User: How does this 91-residue minibinder sit on its target, a YiiX/YebB-like N1pC/P60 family cysteine hydrolase from Chryseobacterium?

Target: MLQKDKTGVFVLHAAPKGGSQKQNLDEFLKDQANDGQKVMVYRLKPEFQNTIPDAIEKANAMLGKPYNFNYILDENSYYCSDYIERSFRENHIFKLEPMTFVDPKTGKTNAFWEEFYTKKNLKVPEGEPGCNPNGLAASDKIQHIKEL

Starting design: QNGLIVLTPGDFPFADLSGLDADDESDEDETDEEMSARMRRRYLAANAGNYYRALANEDDEERLAAYAAGRLYSTKSWKEMLAEIREILDQ

Model: Every structure and binding effect here is computed, not measured. The binder's first strand pairs with the target's strands at Leu2, Met40 and Tyr42. A long loop and the first helix cover target Tyr71, Phe112, Trp113 and Phe116, while the last helix lies against target Leu25, Leu29 and Leu148.

User: Binder Ile5 touches target Leu44, Phe88 and Phe94; Leu7, target Tyr42, Leu136 and Ala137; and Met81, target Leu29, Ala33, Val39 and Leu148. Do phenylalanine in place of Ile5, methionine in place of Leu7 and tyrosine in place of Met81 improve binding?

Model: No, predicted binding is far worse, and no reliable pose emerges. Larger rings may crowd the interface, but no single substitution can be blamed.

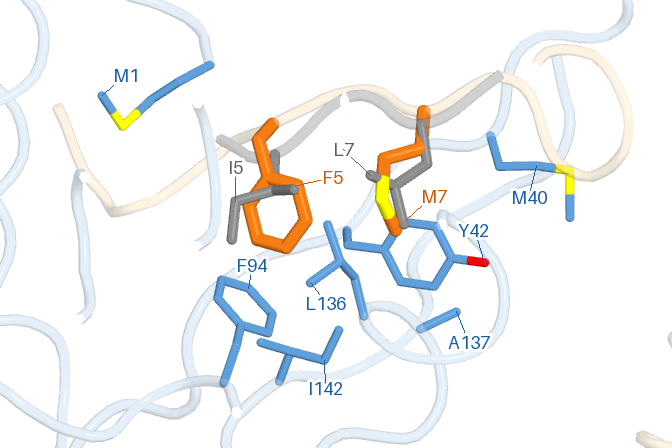
Phenylalanine in place of Ile5 and methionine in place of Leu7 near target Tyr42, Phe94 and Leu136, with old side chains gray, new ones orange and target residues blue. The close-ups each come from a single predicted structure, whose polar contacts are dashed; the discussion ignores those that don't recur across predictions.

User: Binder loop residue Tyr73 rests on target Gly36. Does asparagine in place of Tyr73 leave affinity intact?

Model: Yes, predicted affinity holds. Asparagine only grazes target Lys38, so the ring seems dispensable. The starting design stays.

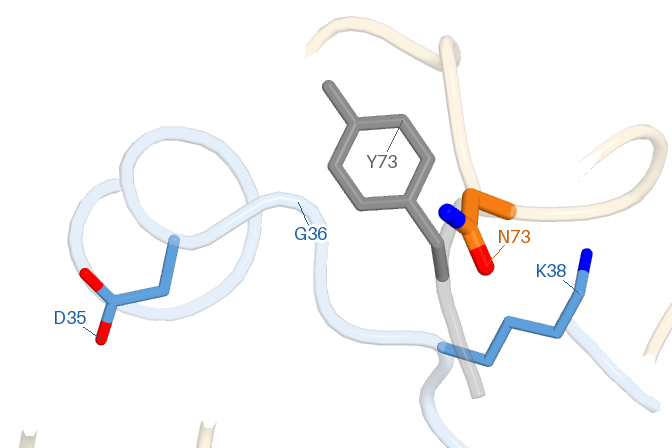
Asparagine in place of Tyr73, near target Gly36 and Lys38.

User: Gly49, in the binder's first helix, has no steady target contact. With alanine in place of Gly49, does it bind less well?

Model: No, it is predicted to bind better, becoming the best design so far. Alanine makes no steady contact either, but may stabilize the helix. Elsewhere, binder Asp16 gains a salt bridge to target Lys105, and binder Phe14 leaves target Tyr71 and Trp113.

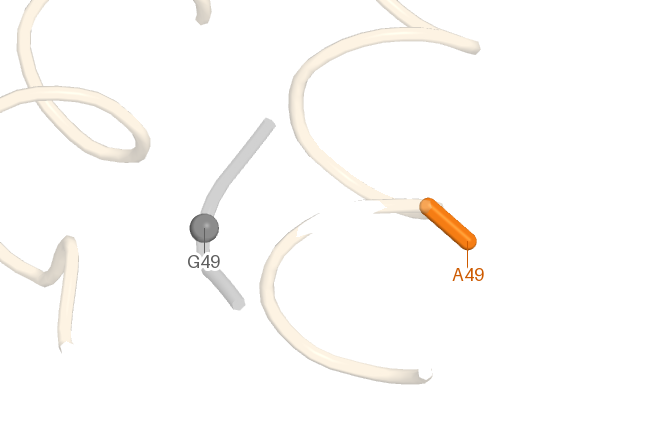
Alanine in place of Gly49, with the old binder overlaid on the new pose and no target residue close enough to draw.

User: Binder loop residue Asn2 hydrogen-bonds to target Lys4's backbone and touches target Ile56. Does threonine in place of Asn2 give better affinity than the best design so far?

Model: No, predicted affinity is about equal, so it isn't kept. Threonine rests against target Lys4, and a new backbone bond from binder Gly3 to target Leu44 may offset the lost one.

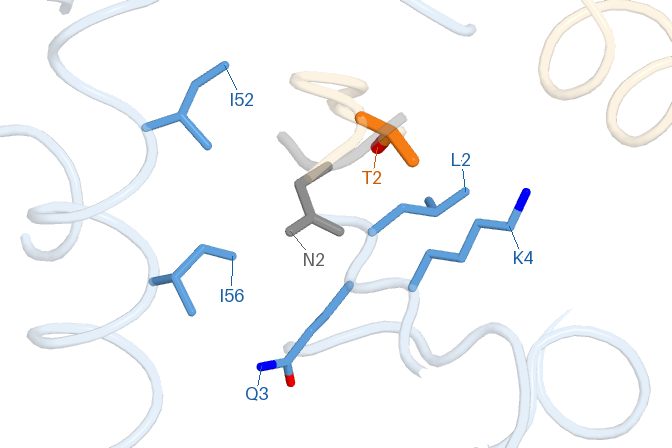
Threonine in place of Asn2, near target Lys4 and Ile56.

User: In the last helix, binder Ile85 touches target Leu2, Leu25 and Leu148, and Ile88 touches target Val41, Ile145 and Lys146. With threonine in place of Ile85, serine in place of Ile88 and glycine in place of the strand's Ile5, is binding stronger or weaker?

Model: Much weaker in the prediction, with no dependable pose. Together they probably remove too much hydrophobic packing.

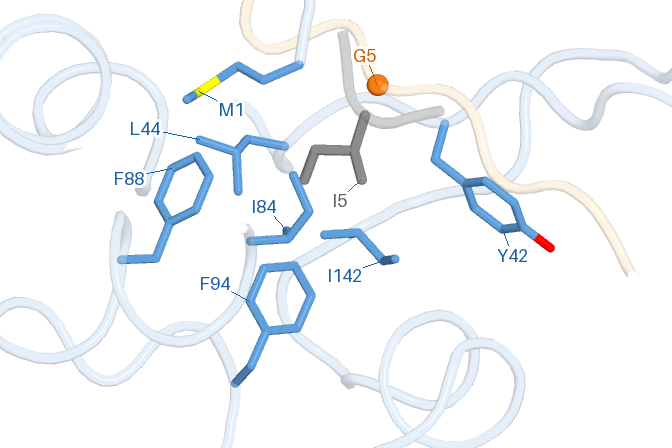
Glycine in place of Ile5, near target Leu44, Phe88 and Phe94.

User: Binder strand residue Val6 touches target Leu2 and Phe28. Does leucine in place of Val6 improve binding?

Model: No, the prediction is roughly neutral, and valine stays. Leucine meets target Val11, Phe28 and Val41, apparently trading one set of greasy contacts for another.

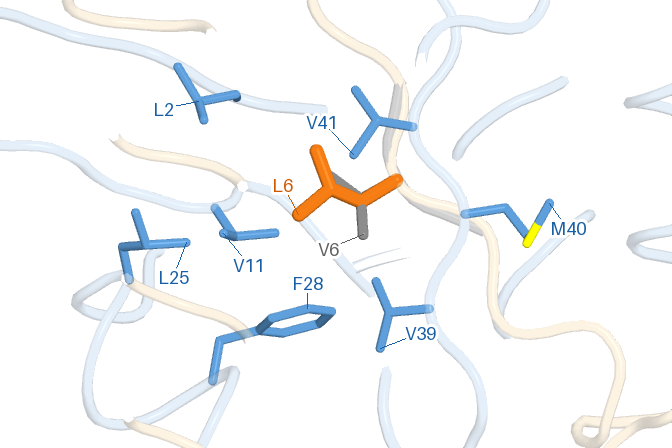
Leucine in place of Val6, near target Val11, Phe28 and Val41.

User: In the binder's long loop, Phe14 now touches target Asn132, and Asp24 skims target Glu115. Do leucine in place of Phe14, isoleucine in place of Asp24 and tryptophan in place of the strand's Leu7 leave affinity intact?

Model: No, predicted affinity drops sharply. Tryptophan additionally reaches target Phe94, Pro133 and Ile142, leucine adds target Met99 and Thr100, and isoleucine still skims Glu115. The bulky ring may fit poorly despite touching more, though its effect isn't isolated.

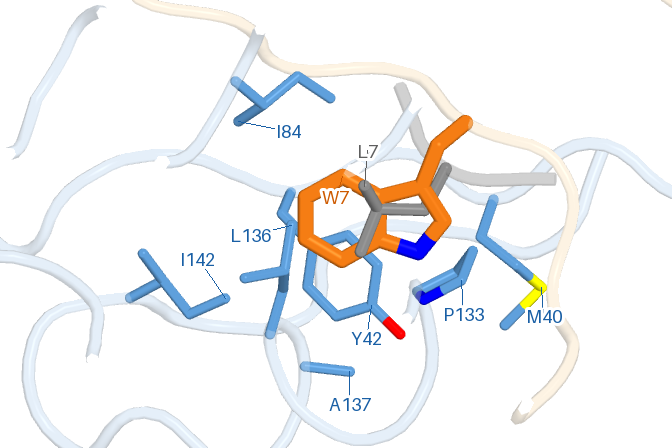
Tryptophan in place of Leu7, near target Tyr42, Pro133 and Ile142.

User: Binder loop residue Ser77 just brushes target Ala33. Does the candidate with tyrosine in place of Ser77 bind less well?

Model: Yes, far less well by prediction. Tyrosine finds no steady contact, and the contacts don't explain the loss. Serine may help cap the helix that follows.

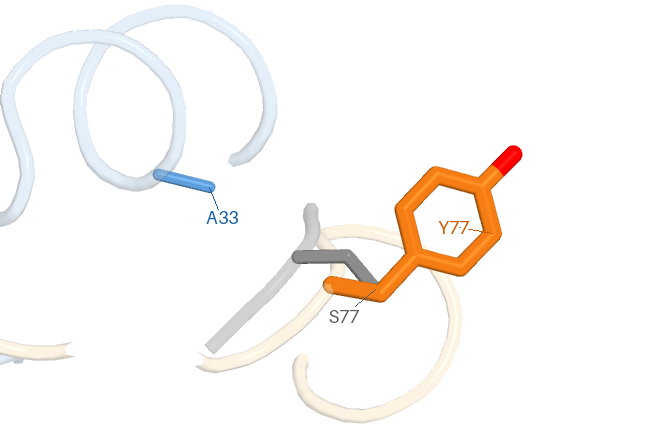
Tyrosine in place of Ser77, near target Ala33.

User: Binder Thr8 touches target Gln32 and Val39, Phe14 touches target Asn132, and Met81 lies by target Leu29 and Val39. Do alanine in place of Thr8, tyrosine in place of Phe14 and glutamine in place of Met81 give better affinity?

Model: No, predicted affinity is poorer. Alanine makes only glancing contacts, and tyrosine moves to target Asn134. Glutamine hydrogen-bonds to target Leu148's backbone but loses target Gln32, Ala33 and Val39. Thinner packing overall may be responsible.

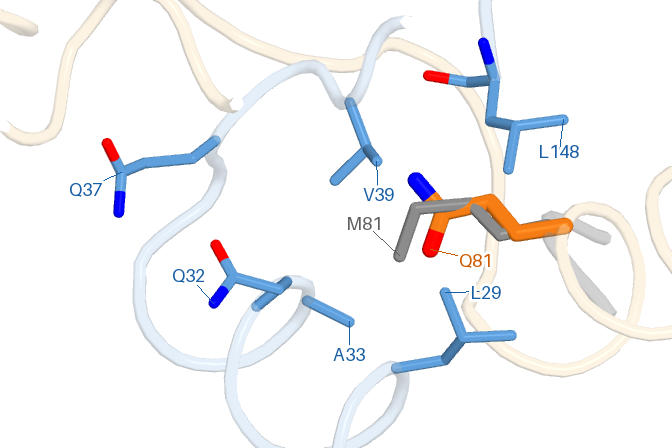
Glutamine in place of Met81, near target Leu29, Ala33 and Leu148.

User: Binder Gly10 and Ala69 graze target Gln37 and Lys38 respectively, while loop residue Ser74 bonds backbone to backbone with target Gly36. Would alanine in place of Gly10, arginine in place of Ala69 and proline in place of Ser74 make a stronger or weaker binder?

Model: A far weaker one, as modelled. Alanine's backbone bonds to target Gln37, arginine has no steady partner, and proline merely rests on target Gly36. Proline lacks a backbone NH, a plausible but unisolated cause.

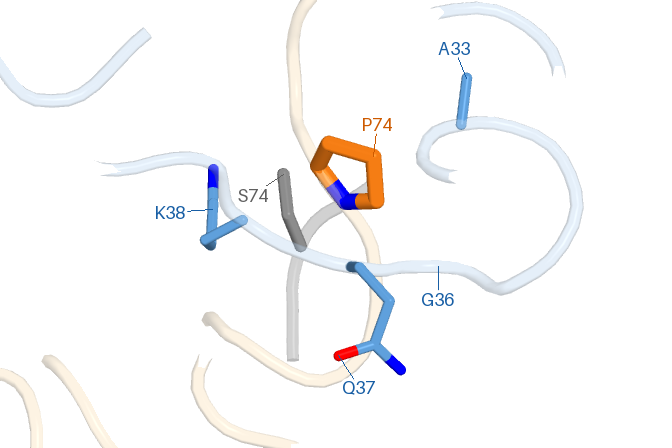
Proline in place of Ser74, near target Gly36 and Lys38.

User: Binder Ile88 touches target Val41, Ile145 and Lys146. Does valine in place of Ile88 improve binding?

Model: No, predicted binding is about unchanged, so it isn't adopted. Valine keeps only target Ile145, but binder Ile85 picks up target Val41, perhaps compensating.

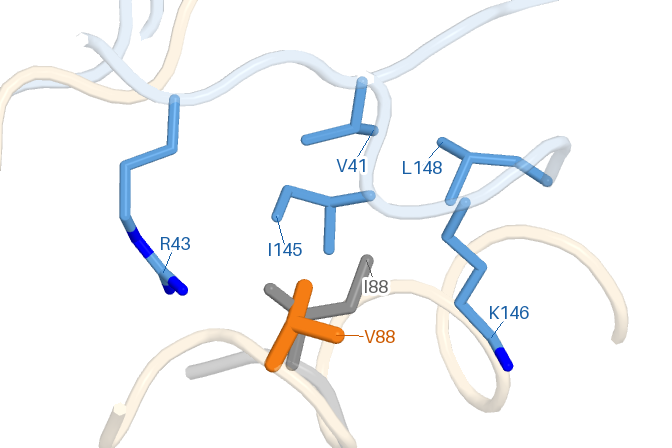
Valine in place of Ile88, near target Val41, Ile145 and Lys146.

User: Does histidine in place of Phe14, the binder residue against target Asn132, leave affinity intact?

Model: Yes, computed affinity is intact, though phenylalanine stays. Histidine makes a hydrogen bond involving backbone with target Trp113, suggesting this loop position can adapt.

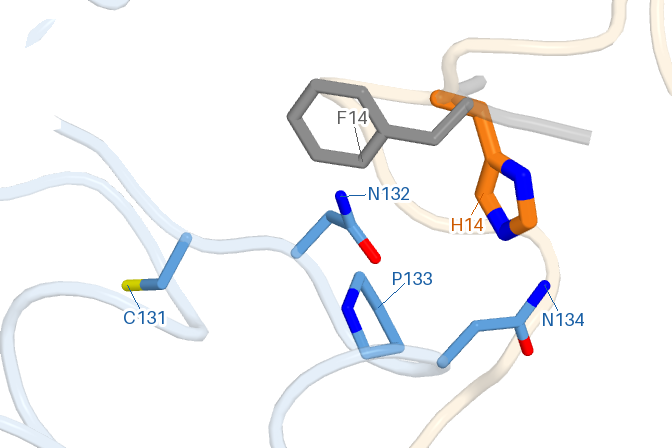
Histidine in place of Phe14, near target Asn132 and Asn134.

User: Binder Leu7 sits against target Tyr42, Leu136 and Ala137. With tyrosine in place of Leu7 alone, does it bind less well?

Model: Yes, predicted binding is far worse. Tyrosine keeps the backbone pairing with target Met40 and hydrogen-bonds to target Tyr42, but loses target Leu136. The pocket seems to suit leucine better than a large polar ring.

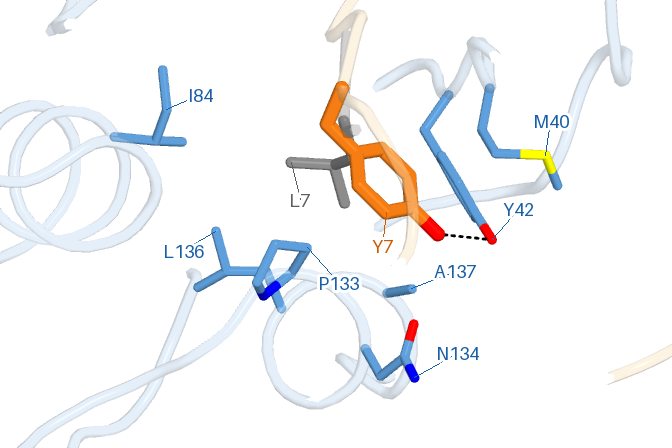
Tyrosine in place of Leu7, near target Met40, Tyr42 and Leu136.

User: Binder Ile5 and Val6 make hydrophobic strand contacts, and Asp16 pairs with target Lys105 near target Asp103. Do methionine in place of Ile5, tryptophan in place of Val6 and glutamine in place of Asp16 give better affinity?

Model: No, predicted affinity is far poorer, without a trustworthy pose. Replacing two beta-branched residues may unsettle the strand, though the causes can't be separated.

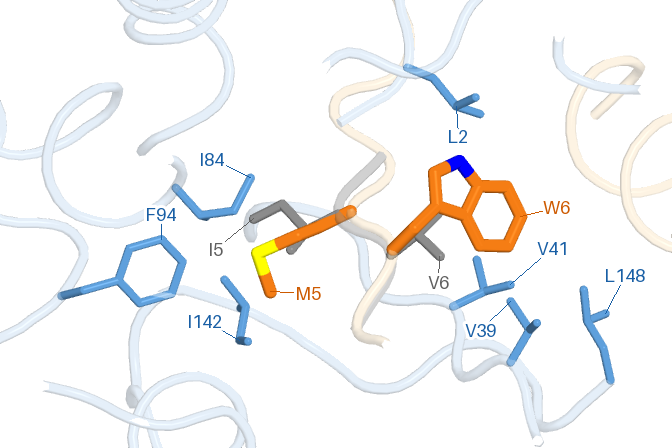
Tryptophan in place of Val6 and methionine in place of Ile5, near target Leu2, Val41 and Phe94.

User: Binder loop residue Ala22 skims target Glu115, helical Ala46 has no steady contact, and Ile88 touches target Ile145. With proline in place of Ala22, proline in place of Ala46 and valine in place of Ile88, is binding stronger or weaker?

Model: Weaker, by prediction. Neither proline makes steady contact, while valine keeps target Ile145 and bonds through backbone to target Arg43. Valine alone is neutral, so suspicion falls on the prolines, especially the one within a helix.

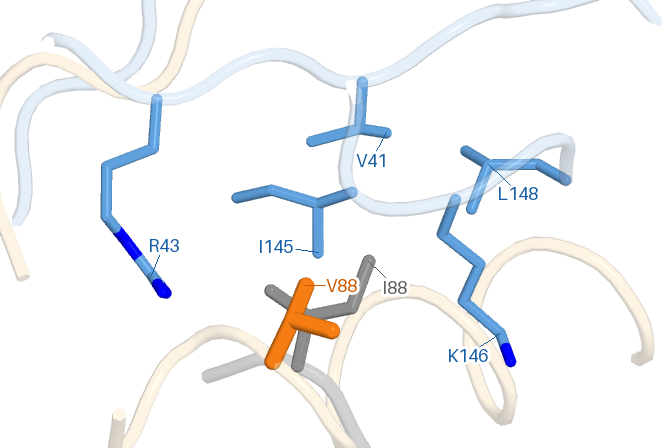
Valine in place of Ile88, near target Arg43 and Ile145.

User: Binder Ser74 bonds to target Gly36 and touches target Lys38. Does aspartate in place of Ser74 improve binding?

Model: No, predicted binding worsens. Aspartate holds no steady contact despite the nearby lysine. As with proline, losing the backbone bond may matter.

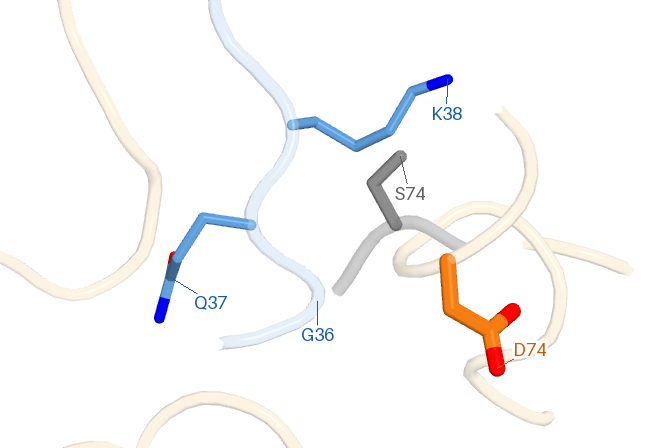
Aspartate in place of Ser74, near target Gly36 and Lys38.

User: Binder Gly10 grazes target Gln37; Phe12 touches target Tyr71, Tyr79, Phe101 and Trp113; and Met81 lies by target Leu29, Ala33 and Leu148. Do alanine in place of Gly10, proline in place of Phe12 and arginine in place of Met81 leave affinity intact?

Model: Predicted affinity actually increases, making this the best design so far. Alanine touches and bonds to target Gln37, and proline retains target Tyr71 and Trp113. Arginine keeps those hydrophobic neighbors while hydrogen-bonding to the backbones of target Gln37 and Leu148. A stiffer loop and arginine's reach may both help, but neither is isolated.

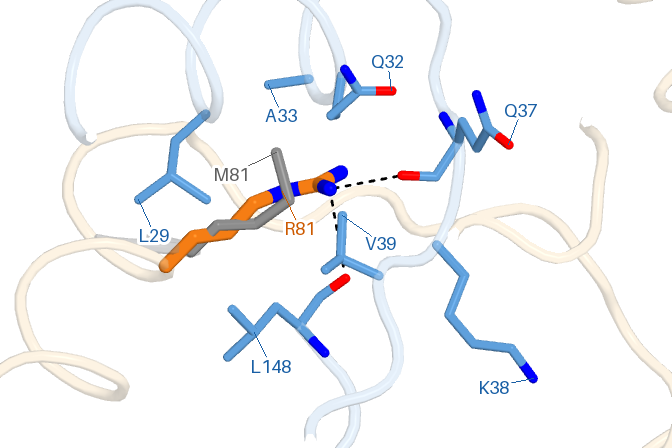
Arginine in place of Met81, near target Leu29, Gln37 and Leu148.

User: Binder Leu7 sits by target Leu136, Ala22 brushes target Phe112, and Asp23 touches Phe112 and bonds to target Glu115. With tryptophan in place of Leu7, tyrosine in place of Ala22 and histidine in place of Asp23, does it bind less well?

Model: Yes, far less well as computed, with no convincing pose. That fits the other large rings at binder position 7, though the loop substitutions may contribute.

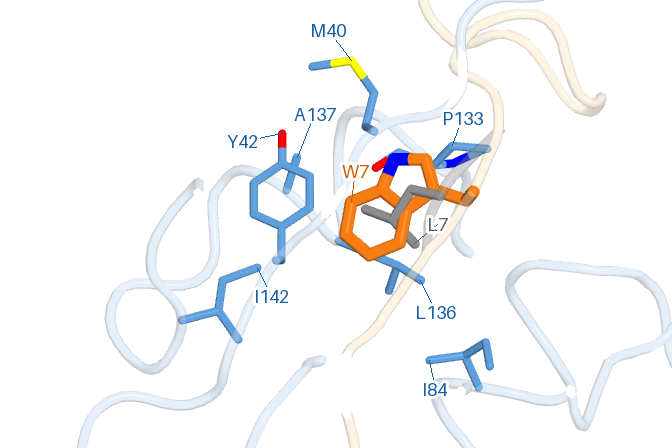
Tryptophan in place of Leu7, near target Tyr42, Leu136 and Ala137.

User: In the binder's first helix, Glu33 touches target Pro16 and Lys17, and Arg40 forms a salt bridge with target Asp35. Its loop residue Lys76 bonds to target Glu147's backbone. Do serine in place of Glu33, phenylalanine in place of Arg40 and histidine in place of Lys76 give better affinity?

Model: No, predicted affinity is much poorer. Serine shifts to target Phe69, phenylalanine grazes target Phe112, and histidine only rests on target Leu148. Losing the salt bridge and hydrogen bond together probably hurts.

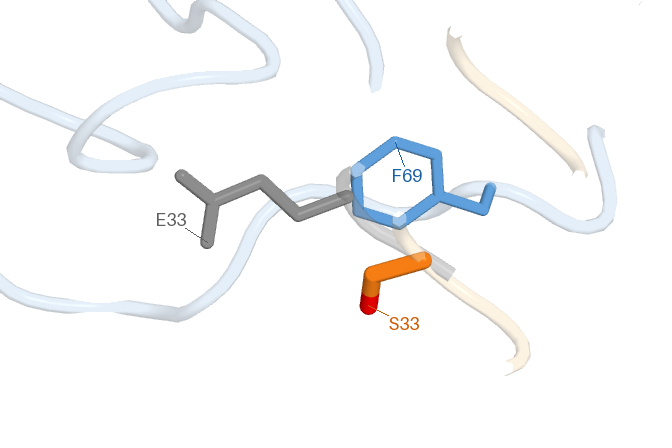
Serine in place of Glu33 near target Phe69, with the old binder overlaid on the new pose.

User: Which design is best overall?

Model: The one carrying Ala10, Pro12, Ala49 and Arg81. It has a confidently modelled interface and is predicted to bind far better than the start.

Final design: QNGLIVLTPADPPFADLSGLDADDESDEDETDEEMSARMRRRYLAANAANYYRALANEDDEERLAAYAAGRLYSTKSWKERLAEIREILDQ

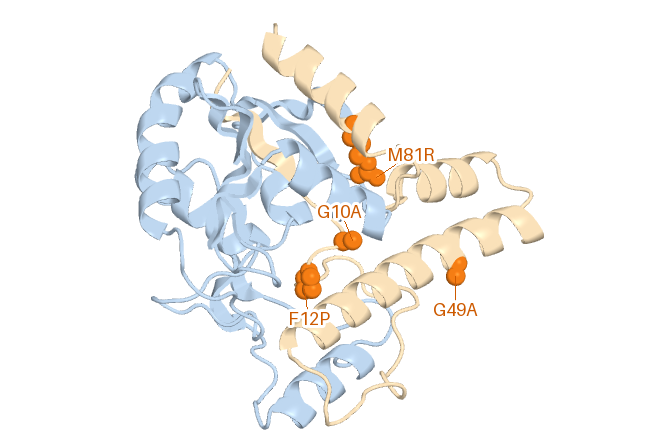
The final complex, with the target pale blue, the binder pale orange and side chains differing from the start as orange spheres.

User: What does this target want from a binder?

Model: The predictions favor a paired strand with aliphatic side chains: binder Ile5 against target Phe88 and Phe94, valine or leucine at 6, and Leu7 against target Leu136. In the last helix, they favor hydrophobic Ile85 and isoleucine or valine at 88, with Arg81 reaching the target's backbone. Binder Pro12 and Met39 cover the aromatic patch around target Trp113, while Arg40, Ser74 and Lys76 supply polar links. Support for several of these comes only from combined substitutions. Away from the interface, helix-friendly alanine is preferred at 49.

Binder positions 2, 14 and 73 tolerate the polar replacements tried alone. The predictions argue against large rings at 7, tyrosine at 77, disturbing Ser74's backbone bond, stripping several hydrophobic contacts at once and, less certainly, proline in the first helix.